# Shaping a Minibinder for a Bacterial Response Regulator

The starting design is a helical minibinder of 64 residues that rests its first and second helices against a response regulator from Sphaerotilaceae. Every structure and binding outcome described here is computed, and none has been measured.

Target sequence: MNTTDAALPVLVVGADRATAELLREWLADSGCAVEEDPSRGSGPGRYALIVVDVPYPRQGKTEPLQRMAHEYPGTPVIALSPTFHPSVEPSGEAARALGVHAVLPKPLHRGTLVAAAHRLLQLPPPPP

Starting binder sequence: SSRREEMEAWVRRIFRDFRIDMRKGEMTIEDVKEMVEDIAALLDPEDAEIFREIIEEALKELQQ

Predicted complex (target, then binder):
Amino acid sequence: MNTTDAALPVLVVGADRATAELLREWLADSGCAVEEDPSRGSGPGRYALIVVDVPYPRQGKTEPLQRMAHEYPGTPVIALSPTFHPSVEPSGEAARALGVHAVLPKPLHRGTLVAAAHRLLQLPPPPP
Amino acid sequence: SSRREEMEAWVRRIFRDFRIDMRKGEMTIEDVKEMVEDIAALLDPEDAEIFREIIEEALKELQQ
């Protein structure tokens, strides 16, 4: 018996193995299917959400974020970085300056990640 | 912990990575100065002011 469910495809870019596994685990309860290697090609509507790990200080720039905006126009983007202030507002000035929909500091917390994802995916707020 | 203490710990972590890369010859002091300006530009004004105070001291230590 095979039943097709409409999982929400989420692309995770630039994360190390531990971070990618946390994201996969945490977002699975929200009905998300995480991909680390893009299997859907480029273009709008290929992914419901993109999460980009922007390592800093070695990068120091926004090149991976610009690439995602180019390859997946219109798709919401969350940027992760250890160089975001621990108390940064996810959809505040930093997000606007980077041209993304949210920023989250590393180390990640499950609650803040899932809440940001639900908001951008237009899902109900996660239960407490 | 206070906002300044949190920021100091965060800067210490970032500058540890800077020292490693500088020791390998992969980053210069000018690269560090550019990167800290990029970080400051992403902070709200009050945090940016605190950050710049902390960074001023951390940069002196890197150049010693």

From helix 1 of the binder, Trp10 lies against the target's loop residues Thr83, Phe84, His85 and Pro86 and hydrogen-bonds to the backbone of target Pro82. On helix 2, Met35 meets target Tyr56 and Leu42 meets target Leu98, while Leu43, in the following loop, leans on target His85.

Each round makes substitutions in the incumbent, the best binder so far, and is judged against it.

## Round 1

Can you tell me whether Ile39Phe + Leu42His improves this binder's affinity for the target?

Prediction: No, affinity drops.

On the incumbent's helix 2, Ile39 grazes target Thr83 and Leu42 rests on target Leu98. The variant cannot be placed reliably on the target. Phenylalanine may crowd the interface, or polar histidine may be a poor partner for leucine, but the effects cannot be separated. The starting design stays.

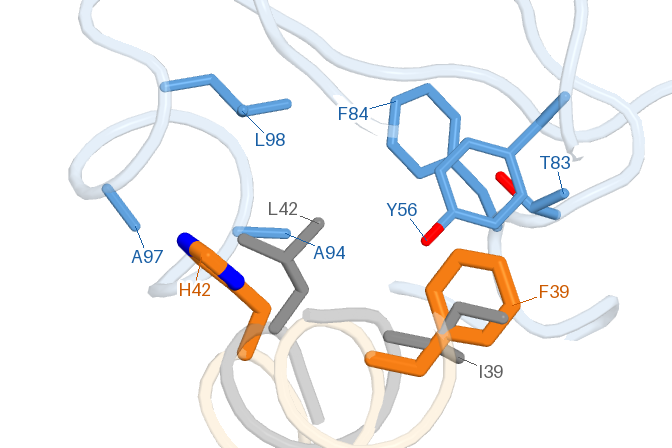
Ile39Phe + Leu42His, overlaid on the earlier pose near target Thr83, Phe84 and Leu98, with old side chains gray, new ones orange and target residues blue. These views use one predicted model apiece and draw its polar contacts as dashes; the description keeps to bonds found in a majority of the models.

## Round 2

Does Arg13Leu + Asp21Lys reduce the binder's affinity for the target?

Prediction: No, it leaves it much as it is.

On helix 1, Arg13 brushes target Pro82 and Lys106, and leucine gives up that faint contact. Binder Asp21 has no lasting partner, whereas the longer lysine hydrogen-bonds to target Tyr56. The effects may be small or may cancel, and neither substitution is kept.

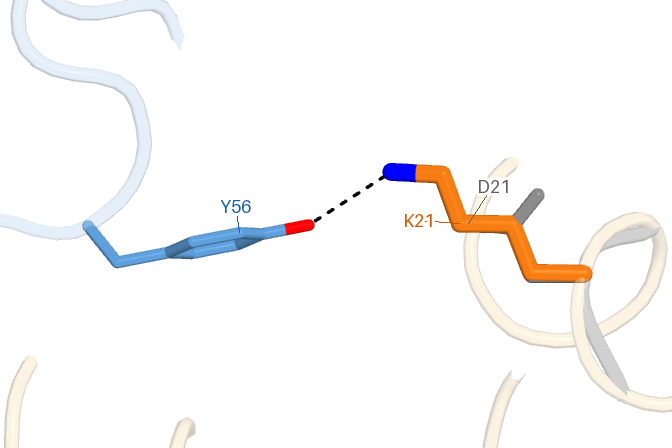
Asp21Lys beside target Tyr56, with the old binder overlaid on the new pose.

## Round 3

What is your verdict on Glu34Asp: tighter, looser, or the same binding?

Prediction: The same.

Glu34, on helix 2, has no consistent contact with the target, and aspartate only skims target Arg58. With the charge preserved and little contact either way, the shorter side chain seems to matter little in this design. Glu34 remains.

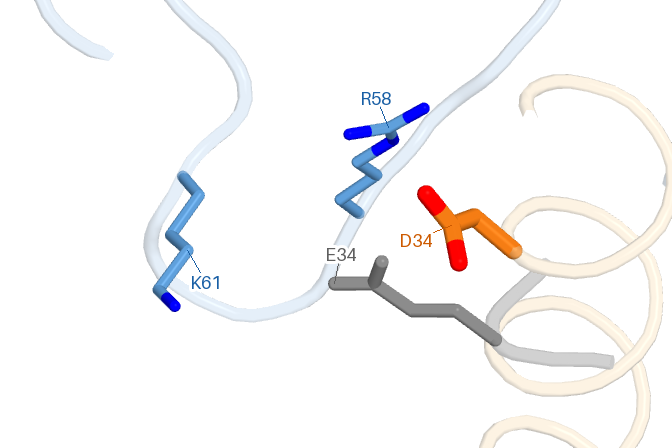
Glu34Asp with target Arg58 and Lys61.

## Round 4

Does the binder hold the target better with Glu6Asp?

Prediction: No, about the same.

Glu6, on helix 1, just reaches target Ser87, and the shorter aspartate falls out of touch. So marginal a contact probably contributes little. The incumbent is unchanged.

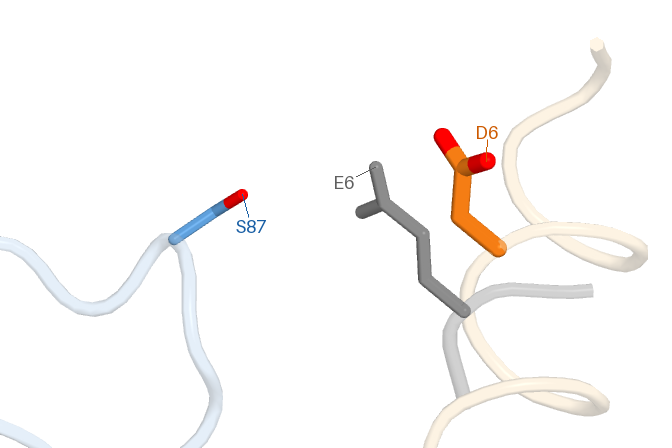
Glu6Asp with target Ser87.

## Round 5

Would you say that Ile14Ala improves affinity?

Prediction: No, affinity falls.

Ile14, on helix 1, makes only glancing contact with target Thr83, yet the alanine variant has no dependable docked arrangement. That contact alone hardly explains the loss. Perhaps isoleucine's bulk also supports the binder's own packing. Ile14 stays.

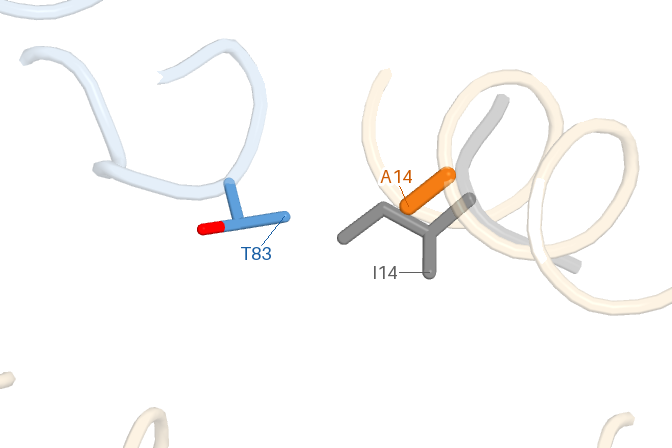
Ile14Ala with target Thr83.

## Round 6

Does Phe18Leu weaken the binder's hold on the target?

Prediction: No, it leaves it about where it is.

Neither phenylalanine nor leucine at this helix 1 position engages the target persistently. Both are hydrophobic, so leucine plausibly fills much the same role within the binder. The substitution is not carried forward.

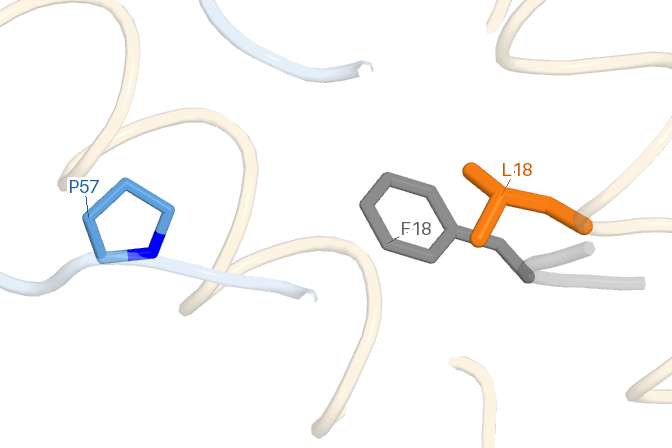
Phe18Leu with target Pro57.

## Round 7

How do you judge Trp10Phe: tighter, looser, or the same?

Prediction: Tighter.

Phenylalanine keeps tryptophan's packing against target Thr83, Phe84 and His85, but loses the contact with Pro86 and the hydrogen bond to the Pro82 backbone. Elsewhere, binder Asp21 now lies against target Tyr56, and binder Asp47 hydrogen-bonds to target Ser87.

The smaller ring may let the whole binder settle more favorably, which would show how a hydrogen bond can be worth trading for overall fit. This variant becomes the incumbent.

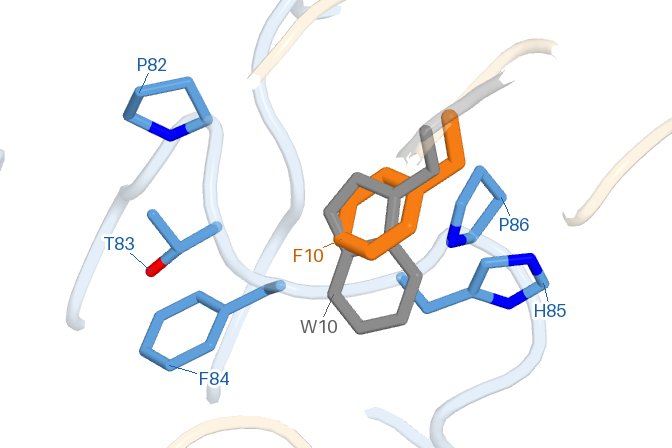
Trp10Phe with the target loop from Pro82 to Pro86.

## Round 8

Is the target bound better with Asp47Lys?

Prediction: No, about equally well.

On helix 3, aspartate's hydrogen bond to target Ser87 gives way to lysine lying along target His85. Binder Phe10 picks up target Pro86, while binder Asp21 parts from target Tyr56 and binder Leu42 from target Phe84. Gains and losses appear to balance, and Asp47 is retained.

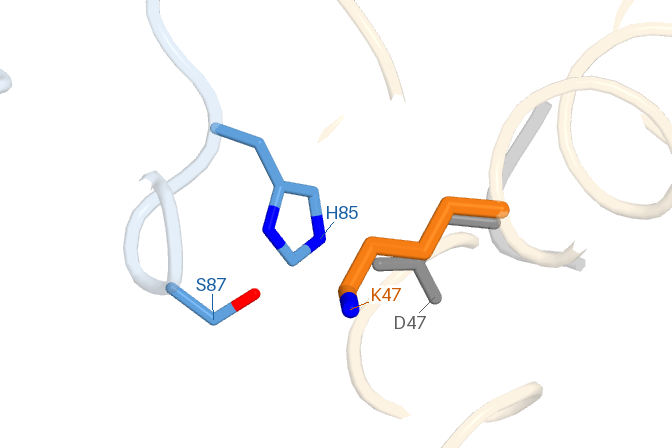
Asp47Lys with target His85 and Ser87.

## Round 9

Could you tell me whether Ile14Trp improves affinity?

Prediction: No, affinity drops sharply.

In this incumbent, Ile14 sits against target Thr83. With tryptophan, no convincing complex emerges. Since alanine also fares worse, the position seems to need a medium-sized side chain, with alanine leaving a gap and tryptophan overfilling it. Ile14 is kept.

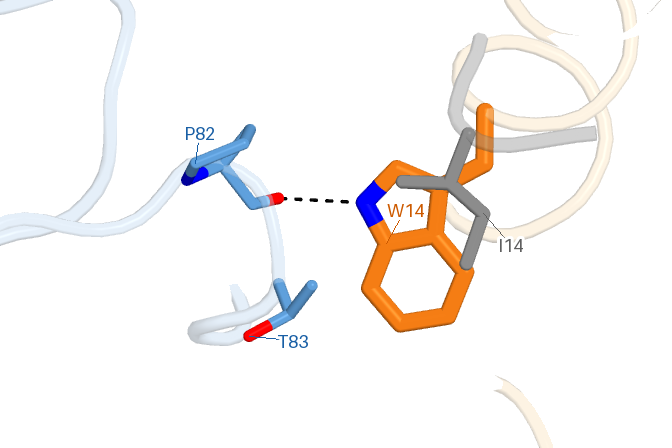
Ile14Trp with target Pro82 and Thr83.

## Round 10

Does Glu30Gln + Leu42Trp reduce affinity for the target?

Prediction: No, it raises it greatly.

Both positions are on helix 2, where neither Glu30 nor Gln30 has a regular target partner. Leu42 by now contacts target Phe84 and Ala94; tryptophan keeps these and extends to target Glu93 and Leu98. Binder Asp38 also gains a hydrogen bond to the backbone of target Gln59.

A broad ring covering a largely hydrophobic patch is the likelier explanation, although neither substitution is tested alone. Both pass into the new incumbent.

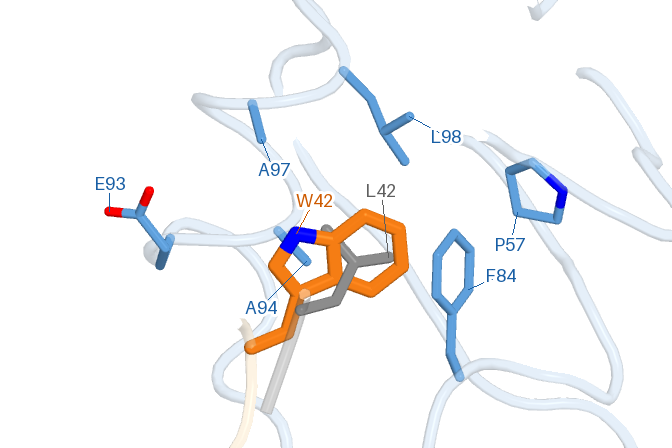
Leu42Trp with target Pro57, Phe84, Glu93, Ala94, Ala97 and Leu98.

## Round 11

Your verdict on Met7Phe: tighter, looser, or unchanged?

Prediction: Much looser.

Met7, on helix 1, nestles against target His85, while the phenylalanine variant finds no trustworthy position on the target. Methionine can bend around its neighbors, and a rigid ring may not fit the same space. Met7 stays.

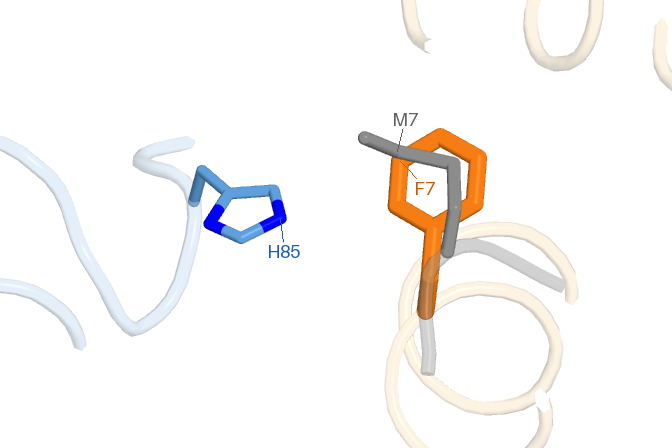
Met7Phe with target His85.

## Round 12

Does the binder bind better with Met35Gln?

Prediction: Yes, better.

Met35, on helix 2, lies against target Tyr56, Pro57 and Arg58. Glutamine preserves the packing with Tyr56 and Arg58 and hydrogen-bonds to the backbone of Pro57. Loops often leave backbone groups available, and an amide with roughly methionine's reach seems well suited to this one. Gln35 joins the incumbent.

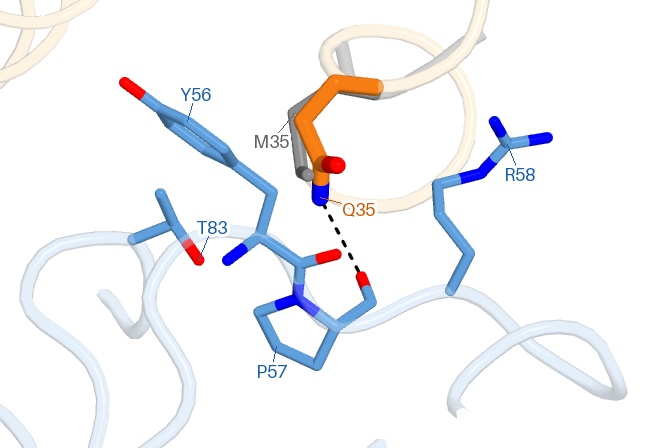
Met35Gln with target Tyr56, Pro57, Arg58 and Thr83.

## Round 13

May I ask whether Ala41Ser improves affinity?

Prediction: No, affinity holds steady.

Alanine and serine at this helix 2 position both make only fleeting contact with target Glu93. The added hydroxyl finds no hydrogen bond on the target, which may be why little changes. Ala41 remains.

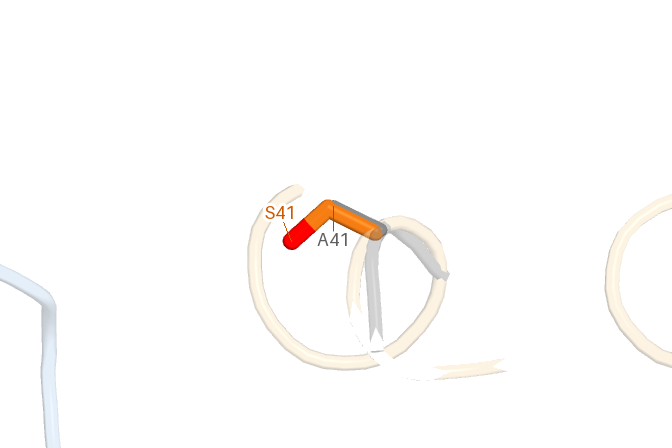
Ala41Ser, with no target residue near enough to be drawn.

## Round 14

Does Phe10Gln + Glu34Asp lower the binder's affinity?

Prediction: Yes, it lowers it greatly.

The incumbent's Phe10 presses on target Thr83, Phe84 and His85, and its Glu34 now lies along target Arg58 in a salt bridge. The variant's placement is too uncertain to show what replaces these contacts.

Losing the aromatic ring is a plausible cause. However, Glu34Asp was neutral in a design without that salt bridge, so it could carry a cost here. Neither substitution is kept.

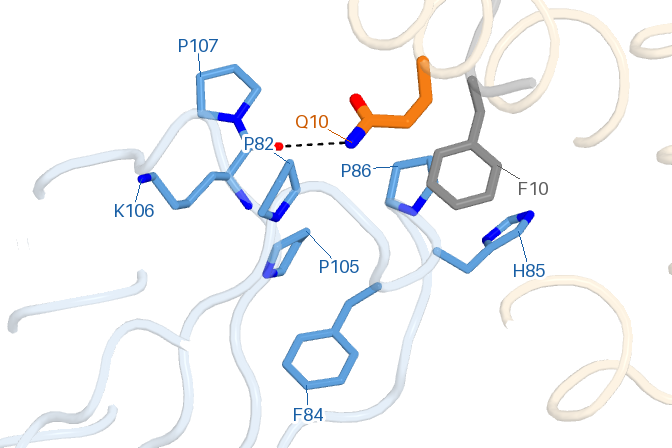
Phe10Gln with target residues including Pro82, Phe84, His85 and Lys106.

## Round 15

Which is it for Arg13Gln + Gln35Glu: tighter, looser, or the same?

Prediction: Far looser.

Binder position 13 exchanges a light touch on target Lys106 for a hydrogen bond to the backbone of target Pro82. Binder position 35 stays against target Tyr56 and loses its bond to the target's Pro57 backbone, instead forming a salt bridge with target Arg58 and a hydrogen bond to target Thr83.

These contacts look favorable and do not explain the result. Glutamate cannot donate a hydrogen bond as glutamine does, and its charge may be costly to bury, but either substitution could be responsible. The incumbent stands.

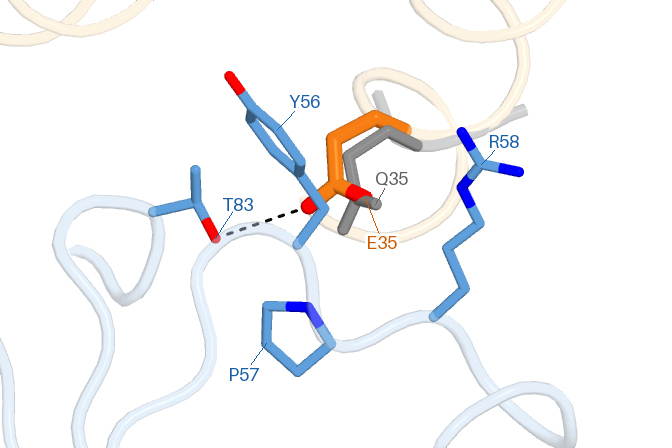
Gln35Glu with target Tyr56, Pro57, Arg58 and Thr83.

## Round 16

Does the binder grip the target better with Phe10Thr?

Prediction: No, far worse.

Threonine removes the ring that lies across target Thr83, Phe84 and His85, and no credible bound arrangement remains. A short, polar side chain probably cannot cover that loop. Because this substitution comes alone, it strengthens the suspicion that losing the ring also hurts in round 14. Phe10 is retained.

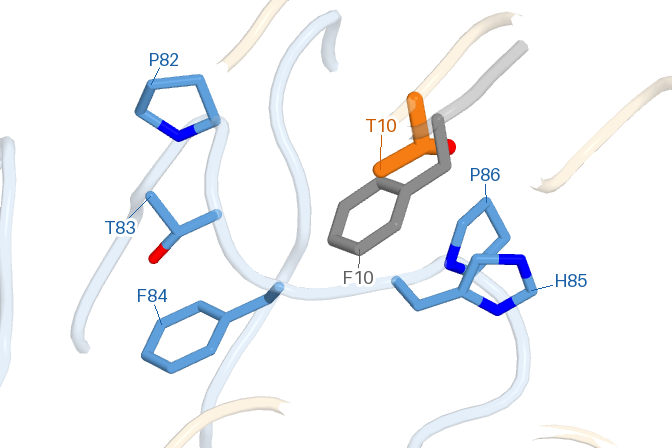
Phe10Thr with target Pro82, Thr83, Phe84, His85 and Pro86.

## What does this target want from a binder?

The best design is the incumbent from round 12, carrying Trp10Phe + Glu30Gln + Met35Gln + Leu42Trp. It is predicted to bind far better than the start, and its interface is modelled with confidence.

Final binder sequence: SSRREEMEAFVRRIFRDFRIDMRKGEMTIQDVKEQVEDIAAWLDPEDAEIFREIIEEALKELQQ

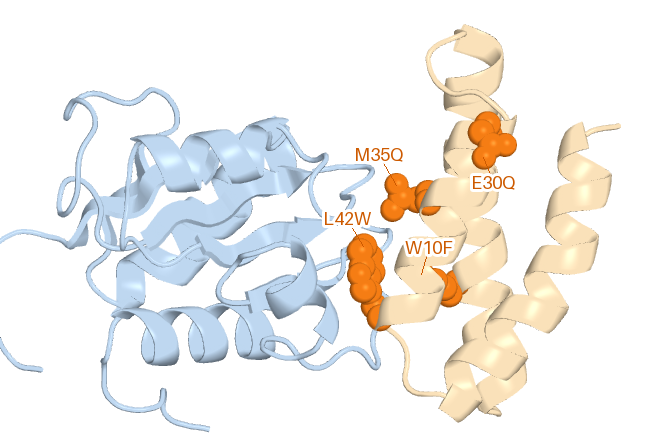
The whole final complex, with the target pale blue, the binder pale orange and the side chains that differ from the start as orange spheres.

Along the target loop from Thr83 to His85, the predictions favor closely fitted hydrophobic side chains. Binder position 10 does best with phenylalanine, ahead of tryptophan, flanked by flexible Met7 and medium-sized Ile14. The binder's Ile39 and Leu43 complete this surface, and its Asp47 hydrogen-bonds to target Ser87, though lysine is tolerated there.

At binder position 42, they favor a design with tryptophan spanning target Pro57, Phe84, Ala94 and Leu98, with the caveat that it arrives together with Gln30.

Along the target loop from Tyr56 to Gln59, they favor a neutral hydrogen-bond donor, glutamine, at binder position 35. The binder's acidic Glu34 and Asp38 pair with target Arg58, while its Asp17, Phe18, Asp21 and Met27 gather around target Tyr56.

The predictions argue against a small or polar side chain at binder position 10, a much smaller or larger one at 14, and phenylalanine at 7. Ile39Phe + Leu42His and Arg13Gln + Gln35Glu are disfavored as pairs, and conservative substitutions at the rim, at binder positions 6 and 41, offer no expected gain.